User: An arginine sits among aromatic and greasy side chains on a helical face of the Sigma-70-like protein from Dinghuibacter. That face is the target, and the binder is a nanobody.

The target sequence, possibly a single domain: MHAIDLEPCVPGEIAADLDLIKRLQRKDLLAYRELIERYYSFVYMMALTLHRDETVADQYVLELFTHAWNHASGMTARGSLRSYFFKLIYAKYQRYVSMLPTIKEMV

The starting nanobody: QVQLVESGGGLVQPGGSLRLSCAASRSLSRGYELGWYRQAPGKERESVASHFLGVTIAYADSVKGRFTISRDNAKNTVYLQMNSLKPEDTAVYYCTTRNFRTRRESWGQGTQVTVSS

Backbone model:
Amino acid sequence: MHAIDLEPCVPGEIAADLDLIKRLQRKDLLAYRELIERYYSFVYMMALTLHRDETVADQYVLELFTHAWNHASGMTARGSLRSYFFKLIYAKYQRYVSMLPTIKEMV
Amino acid sequence: QVQLVESGGGLVQPGGSLRLSCAASRSLSRGYELGWYRQAPGKERESVASHFLGVTIAYADSVKGRFTISRDNAKNTVYLQMNSLKPEDTAVYYCTTRNFRTRRESWGQGTQVTVSS
């Protein structure tokens, strides 16, 4: 598990994530814009891969970045923001999957 | 790339209200910042309000508490509600977008707002 986190990072990338986290925790609006600029494509493309639906992918983007803004206090100063968004994507997808048993019963 | 069309400008008395609308030719949730700028005669354009992914990013100090930016995703439309208008708010108002991946900006043609008694 943690062996994946040992992969070499670009020297400035970890520092940039830590800076963003601290600024988001202080409600710095420019940090929010920077967060979106750096992670929008990751969230959108992951959601599009999971759902094959551009409208749903747009909803992921809106929900997840709004969540990051409102709950920045829960971000760890030691974690990567890519991992943070991956966990949010997975949690939202798991909730979706848990509702599919009703659909299966109808078909 | 994105086409923007503003509407809702006009002549209004001081203390009055107007609601500007900006219709976009496509969805803006795909990495676009939304904004309103204004330019008064003989002055440089200035940012009025910015909205990004459900969060208002900034208002100009001169409009805080009086102007509200909002959006209707179903209609691909951005609004600027302007209350307690002052003669100093007289300007051409432009709806803008910026694609944060390509840095390309799109601007509407502008709509005139005139605040005069």

How do they meet?

Reply: The binder's E33 forms a salt bridge with that arginine, target R33. In CDR2, F52, L53 and V55 cover a hydrophobic patch including target Y32, I36, F65 and W69, while CDR1 and CDR3 reach toward target Y40. Numbering is sequential along each chain, not an antibody scheme. Every structure and change in binding here is computed, and none is confirmed by measurement.

User: Summarise what the CDR1 edit S29Y does to binding.

Reply: Predicted binding is essentially unaltered. The serine rests against target D58, whereas the tyrosine design has no reliable pose to inspect. The starting nanobody remains the working design.

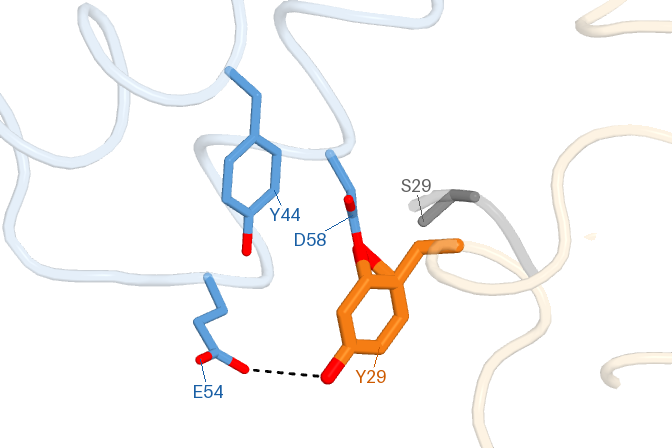
S29Y beside target Y44, E54 and D58, with the old side chain gray, the new one orange and target residues blue. These views use one predicted model apiece and draw its polar contacts as dashes; only those that persist from model to model count as bonds in the text.

User: Does F100R, in CDR3, improve affinity?

Reply: No, predicted affinity drops. The phenylalanine lies against target I36, E37 and Y40. Arginine might seem a partner for the glutamate, but no dependable pose emerges, suggesting that the ring's packing is worth more than a possible charge pair.

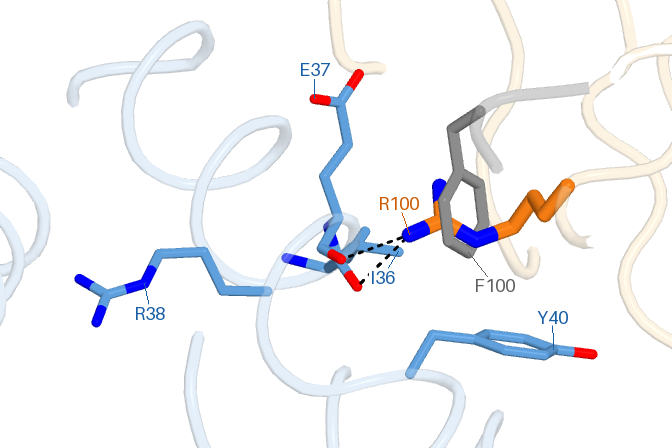
F100R with target I36, E37, R38 and Y40.

User: With R30S, in CDR1, is binding tightened or loosened?

Reply: Greatly tightened, by the look of the prediction. The arginine hydrogen-bonds to target Y40 and Y44 and forms a salt bridge with E54. Serine instead bonds to the backbone of target D58 and touches L62, while the binder's F52, L53 and R101 gain contact with target Y40. Despite its attractive bonds, the long arginine may hold the loops away from a better fit. R30S enters the working design.

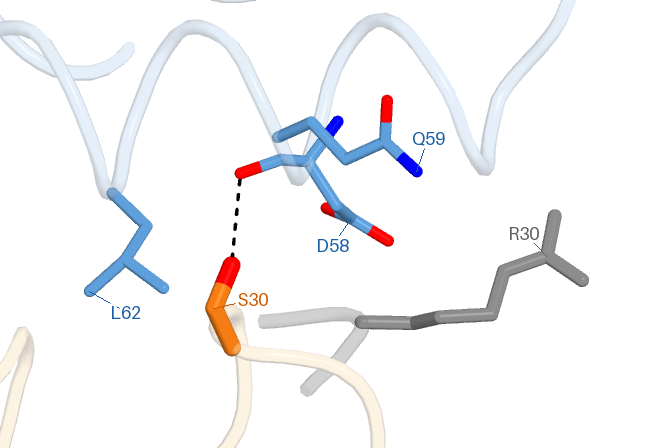
R30S near target D58, Q59 and L62, with the old binder laid onto the new pose.

User: How does L53F, in CDR2, fare against that working design?

Reply: It is predicted to fare far worse. Leucine nestles among target Y32, I36, Y40, V61 and F65, with a backbone hydrogen bond to Y32. Phenylalanine yields no trustworthy pose, so perhaps the larger ring does not fit with the loops arranged as they are here.

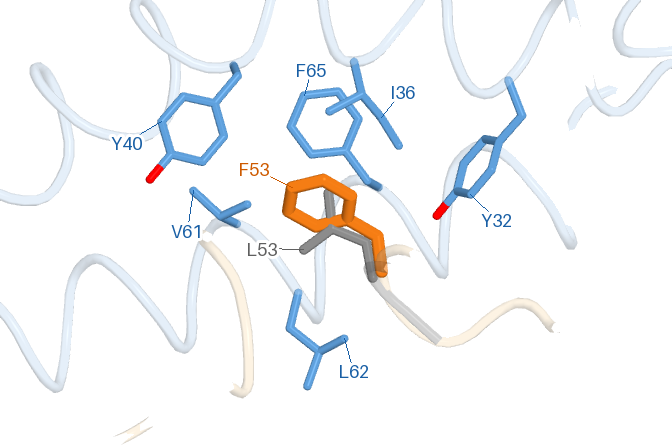
L53F among target Y32, I36, Y40, V61, L62 and F65.

User: Should I57E, also in CDR2, be considered a gain-of-binding edit?

Reply: No, it loses predicted binding. Isoleucine only grazes target L29, Y32 and R33, and glutamate finds no lasting partner, not even that arginine. CDR1 also rearranges its bonds to target D58. The cost may be indirect, or may come from placing an unpaired charge near a greasy surface.

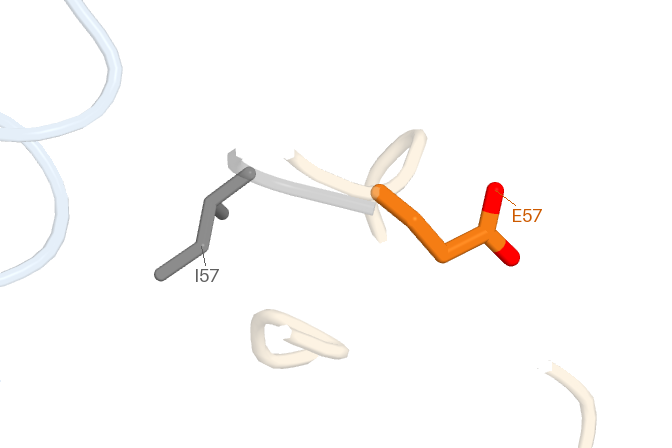
I57E, with the old binder laid onto the new pose and no target residue near enough to draw.

User: What is the consequence of G31S/R101Y, in CDR1 and CDR3?

Reply: Predicted binding is sharply reduced. The binder's R101 lies against target Y40 and Y44; tyrosine keeps Y40 and hydrogen-bonds to S41, but leaves Y44. Serine at 31, like the glycine, only brushes the target, and the binder's S29 loses its bond to target D58. Either edit could be responsible.

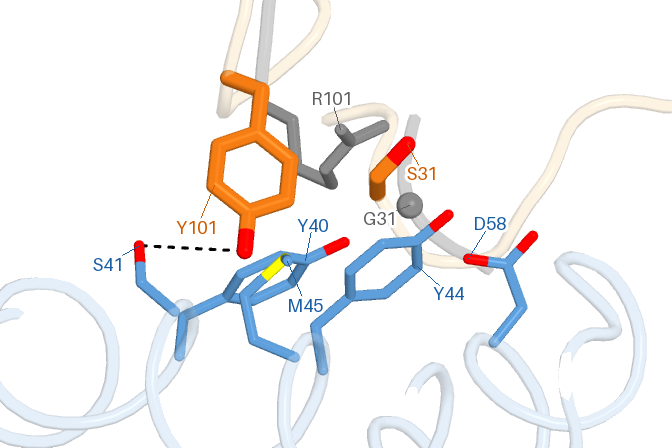
G31S/R101Y with target Y40, S41, Y44, M45 and D58.

User: Is affinity improved by F52Y/I57W, both in CDR2?

Reply: No, computed affinity falls steeply. F52 packs against target I36 and Y40, whereas tyrosine meets target Y32 instead, and the tryptophan makes no persistent contact. A hydroxyl may be unwelcome on this hydrophobic patch, though the bulky tryptophan could equally be the trouble.

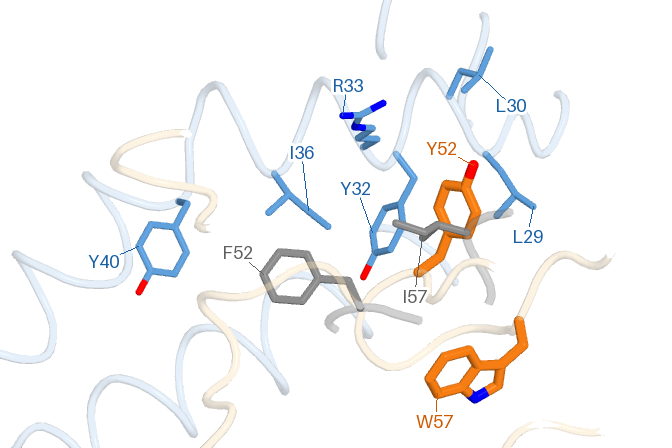
F52Y/I57W with target L29, Y32, R33, I36 and Y40.

User: Does G54E/R103K, in CDR2 and CDR3, tighten or loosen binding?

Reply: It loosens it considerably in the model. Glutamate presses on target L62, which glycine hardly reaches, and lysine skims target E37, where arginine has no stable contact. The pose moves: the binder's R98 gains a salt bridge to target E37, but L53 loses its backbone bond to target Y32. A charge against leucine is a plausible cost, though the edits are not separated.

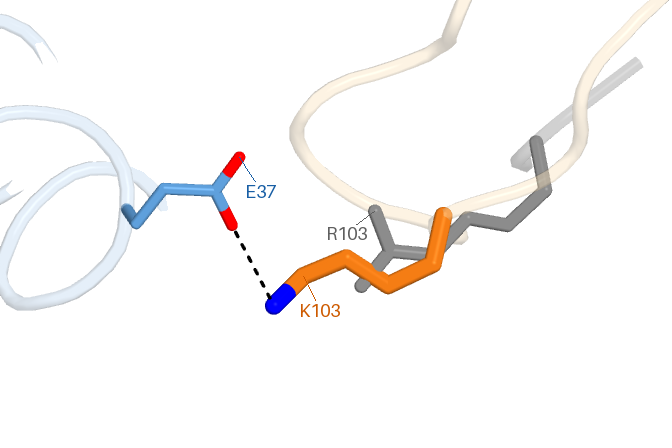
R103K beside target E37.

User: Describe briefly how T56I, in CDR2, fares.

Reply: Much worse than the working design, by prediction. Threonine just grazes target L29, while isoleucine packs against target Y32 and L62. The binder shifts, with S30 losing its hold on target D58 and L62, and F52 leaving target Y40. The new hydrophobic contact apparently fails to repay that displacement.

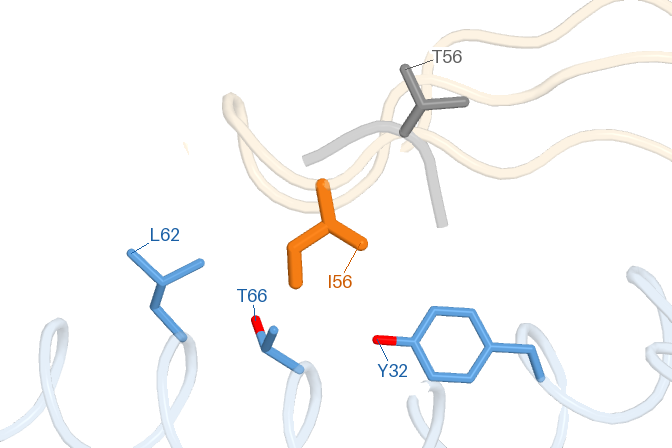
T56I near target Y32, L62 and T66, with the old binder laid onto the new pose.

User: Does G31N/T56I count as a gain of binding?

Reply: Yes, it gains predicted binding. The pose shifts, and this time I56 lies against target Y32 and W69. The binder's framework residues Y37 and S47 now hydrogen-bond to target R33, and its E33 packs against that arginine, while S29 and S30 release target D58. Since T56I alone does badly, G31N makes the difference in this pairing. The asparagine scarcely touches target Y40, so it may act through loop shape. Both edits join the working design.

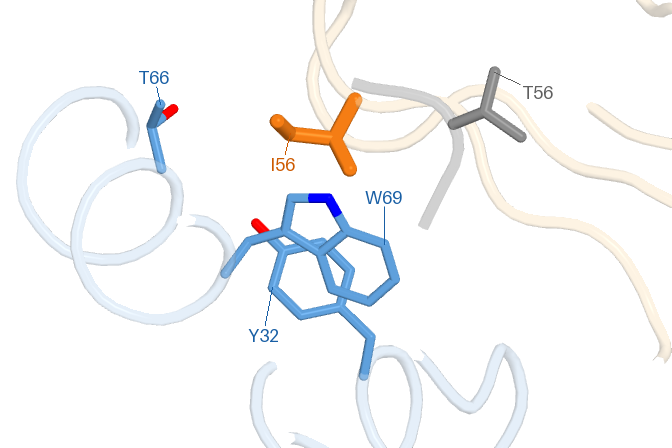
T56I near target Y32, T66 and W69, with the old binder laid onto the new pose.

User: Summarise the effect of F52Y/Y59F, both in CDR2.

Reply: Predicted binding is greatly reduced, and no credible pose emerges. In the working design, F52 sits among target L29, Y32, R33 and I36, while Y59 merely brushes target L29. That makes the added hydroxyl at 52 the likelier culprit, without proving it.

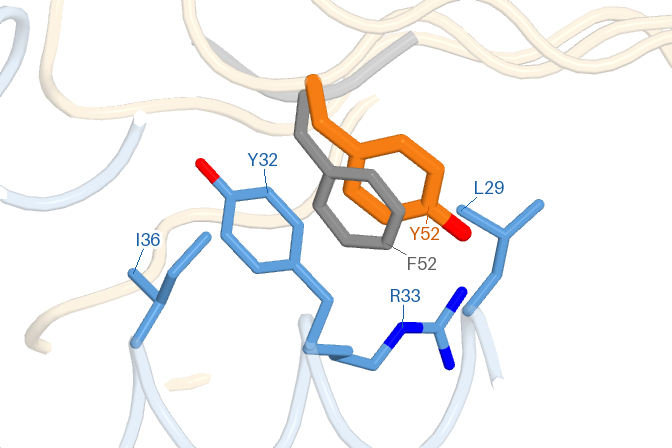
F52Y among target L29, Y32, R33 and I36.

User: Does Y32N/L53F, in the binder's CDR1 and CDR2, improve affinity?

Reply: Yes, predicted affinity improves. Leucine at 53 touches target I36 and F65; phenylalanine keeps both and extends to V61 and L62. The binder's S50 also gains a hydrogen bond to target R33. At binder position 32, tyrosine has no consistent contact and asparagine only skims target Y40. L53F alone does badly in the earlier setting, so the ring seems to need the altered pose, the smaller residue at 32, or both. The pair is carried forward.

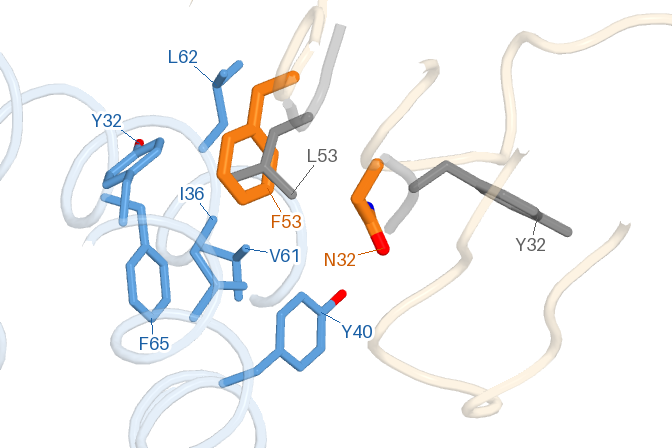
Y32N/L53F with target Y32, I36, Y40, V61, L62 and F65.

User: With F53N, is binding tighter or looser?

Reply: Far looser, the prediction suggests. Asparagine hydrogen-bonds to target T66 and the backbone of L62, but gives up the ring's packing on I36, V61 and F65. The pose moves, and the binder's Y37, S47 and S50 all lose their bonds to target R33. Polar bonds seem a poor substitute for filling this hydrophobic hollow.

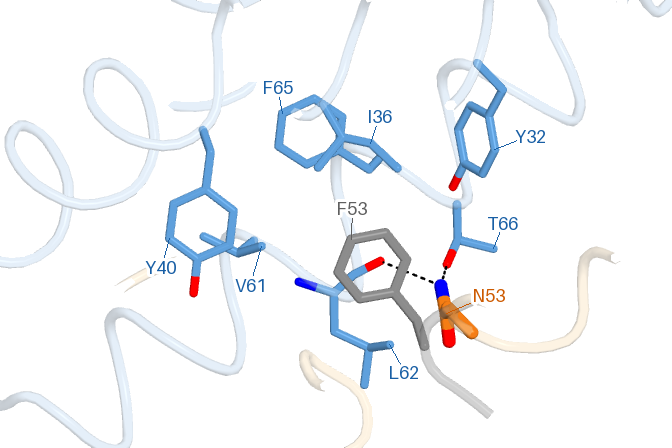
F53N among target I36, V61, L62, F65 and T66.

User: How does F52Y/F100L compare with the working design?

Reply: It is expected to fare far worse. F100 spans target R33, I36, E37 and Y40, but leucine reaches only I36. Tyrosine at 52 keeps target Y32 and I36 yet leaves R33, which also loses its bonds from the binder's S47 and S50. Both phenylalanines probably help seat that arginine, though their shares cannot be separated.

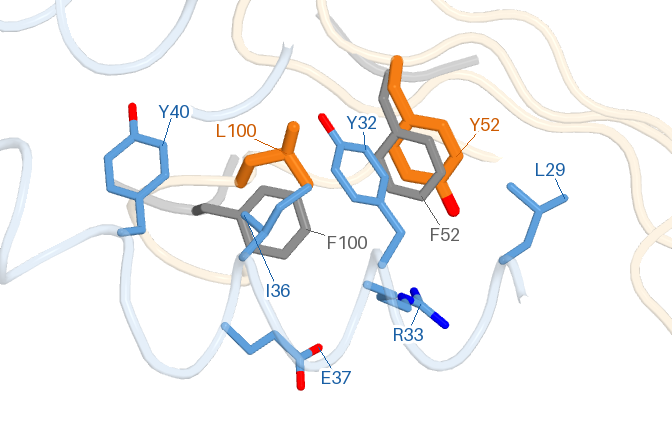
F52Y/F100L with target Y32, R33, I36, E37 and Y40.

User: Is Y59M/R101Q a gain-of-binding design?

Reply: No, it loses a great deal of predicted binding. Glutamine stays against target Y40 but lacks the arginine's packing and hydrogen bond with target Y44. Methionine at 59 loses the tyrosine's faint touch on target L29. The binder shifts, breaking its E33 salt bridge to target R33. As with R101Y, losing Y44 accompanies the decline, but again a second edit clouds the cause.

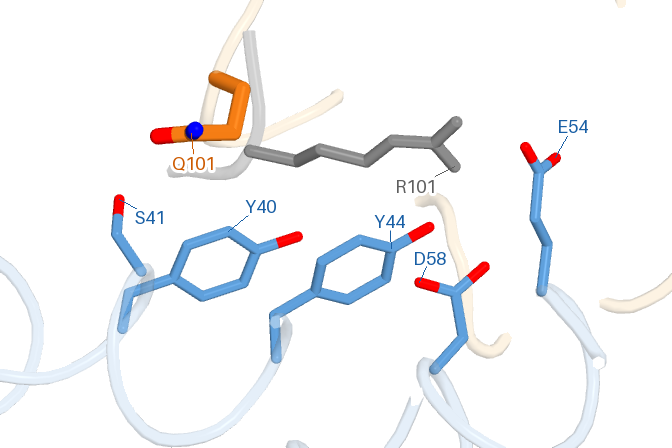
R101Q with target Y40, S41, Y44, E54 and D58.

User: What does the reversal I56T do to binding?

Reply: Predicted binding is about unchanged. Threonine lies against target Y32 and W69 just as isoleucine does, and the binder's V55 picks up target T66. In this pose, either branched side chain appears sufficient. The working design keeps I56.

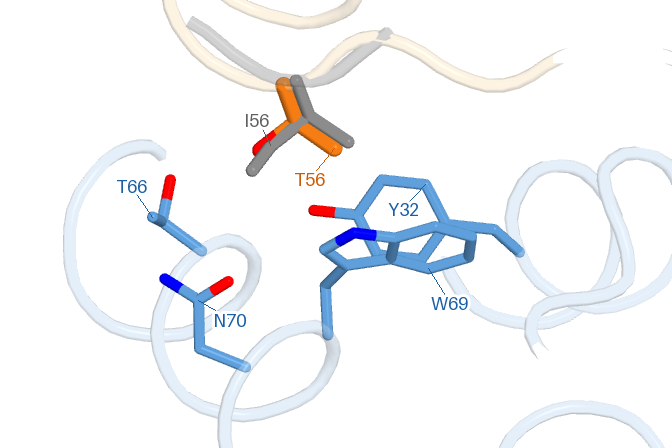
I56T beside target Y32, T66, W69 and N70.

User: Does N32L, in CDR1, raise affinity?

Reply: No, computed affinity is steady. Asparagine only grazes target Y40 and leucine has no regular contact, although the neighbouring N31 gains a hydrogen bond to target D58. The amide at binder position 32 therefore seems dispensable. The working design retains N32.

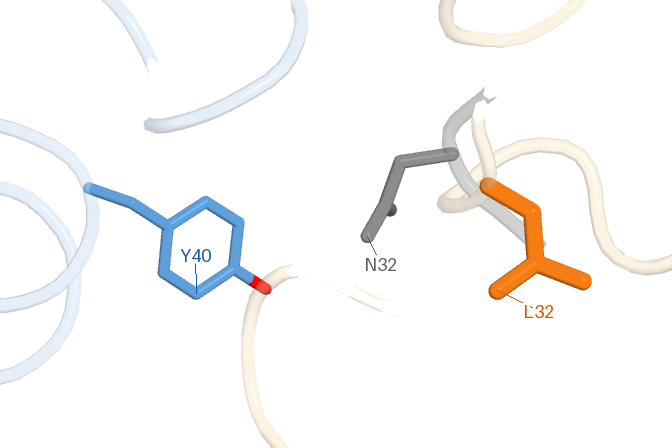
N32L beside target Y40.

User: Is binding tightened or loosened by E33Y/Y59F?

Reply: Loosened, going by the model. Tyrosine at binder position 33 still packs against target R33 but cannot form the glutamate's salt bridge. The binder's E105 supplies one instead, yet S47 and S50 lose their bonds to the arginine. Position 59 brushes target L29 with either ring, so the disturbed polar network is the more likely cause.

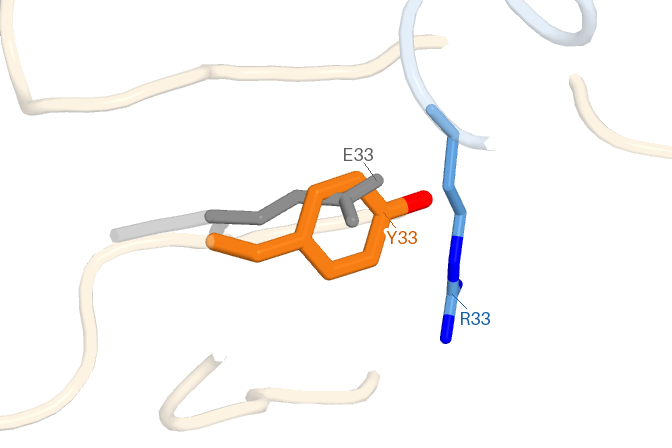
E33Y beside target R33.

User: How does S50H/I56W, in CDR2, fare?

Reply: Far worse, as predicted, with no convincing pose. The small S50 touches target L29 and hydrogen-bonds to R33, while I56 fits against target Y32 and W69. Both replacements are larger, so crowding is a reasonable guess, at either position or both.

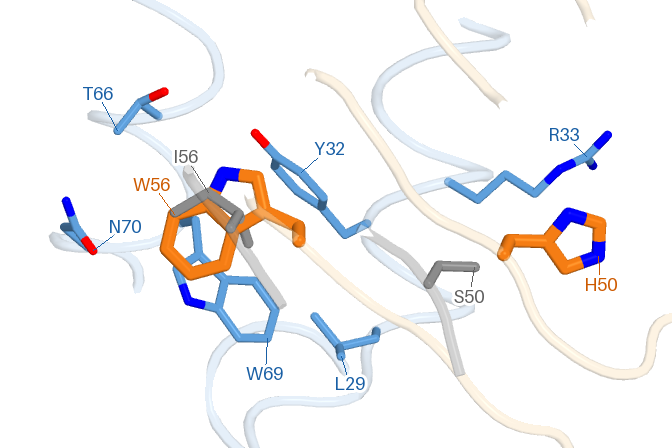
S50H/I56W with target L29, Y32, R33, T66, W69 and N70.

User: Which design comes out best overall?

Reply: The one carrying R30S/G31N/Y32N/L53F/T56I, which is predicted to bind far better than the start and has a confidently modelled interface.

Its sequence: QVQLVESGGGLVQPGGSLRLSCAASRSLSSNNELGWYRQAPGKERESVASHFFGVIIAYADSVKGRFTISRDNAKNTVYLQMNSLKPEDTAVYYCTTRNFRTRRESWGQGTQVTVSS

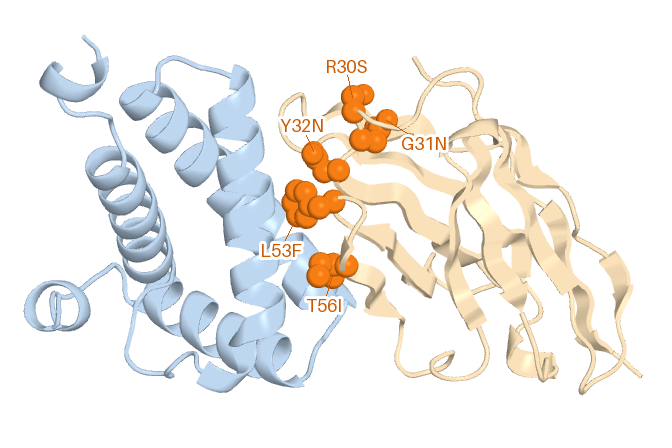
The whole final complex, target pale blue and binder pale orange, with side chains that differ from the start as orange spheres.

User: What does this target want from a binder?

Reply: The predictions favor surrounding target R33 with an acid at binder position 33 and hydrogen-bonding hydroxyls at Y37, S47 and S50. Beside it, they favor phenylalanines at binder positions 52 and 100, flanking target I36. Position 53 needs a hydrophobic side chain for the hollow of target I36, V61, L62 and F65, with phenylalanine favored only alongside the other edits. Isoleucine or threonine at 56 suits target Y32 and W69, and arginine at 101 suits target Y40 and Y44. In CDR1, serine at 30 and asparagine at 31 seem to help indirectly, through how the binder sits.

The predictions argue against a polar residue at 53, arginine at 30 or 100, and glutamate at 57. Tyrosine at 52 and extra bulk at 50 or 56 also look unfavorable, though these appear only in paired edits. An edit is best judged in its setting, since L53F and T56I each lower predicted binding alone yet both belong to the best design.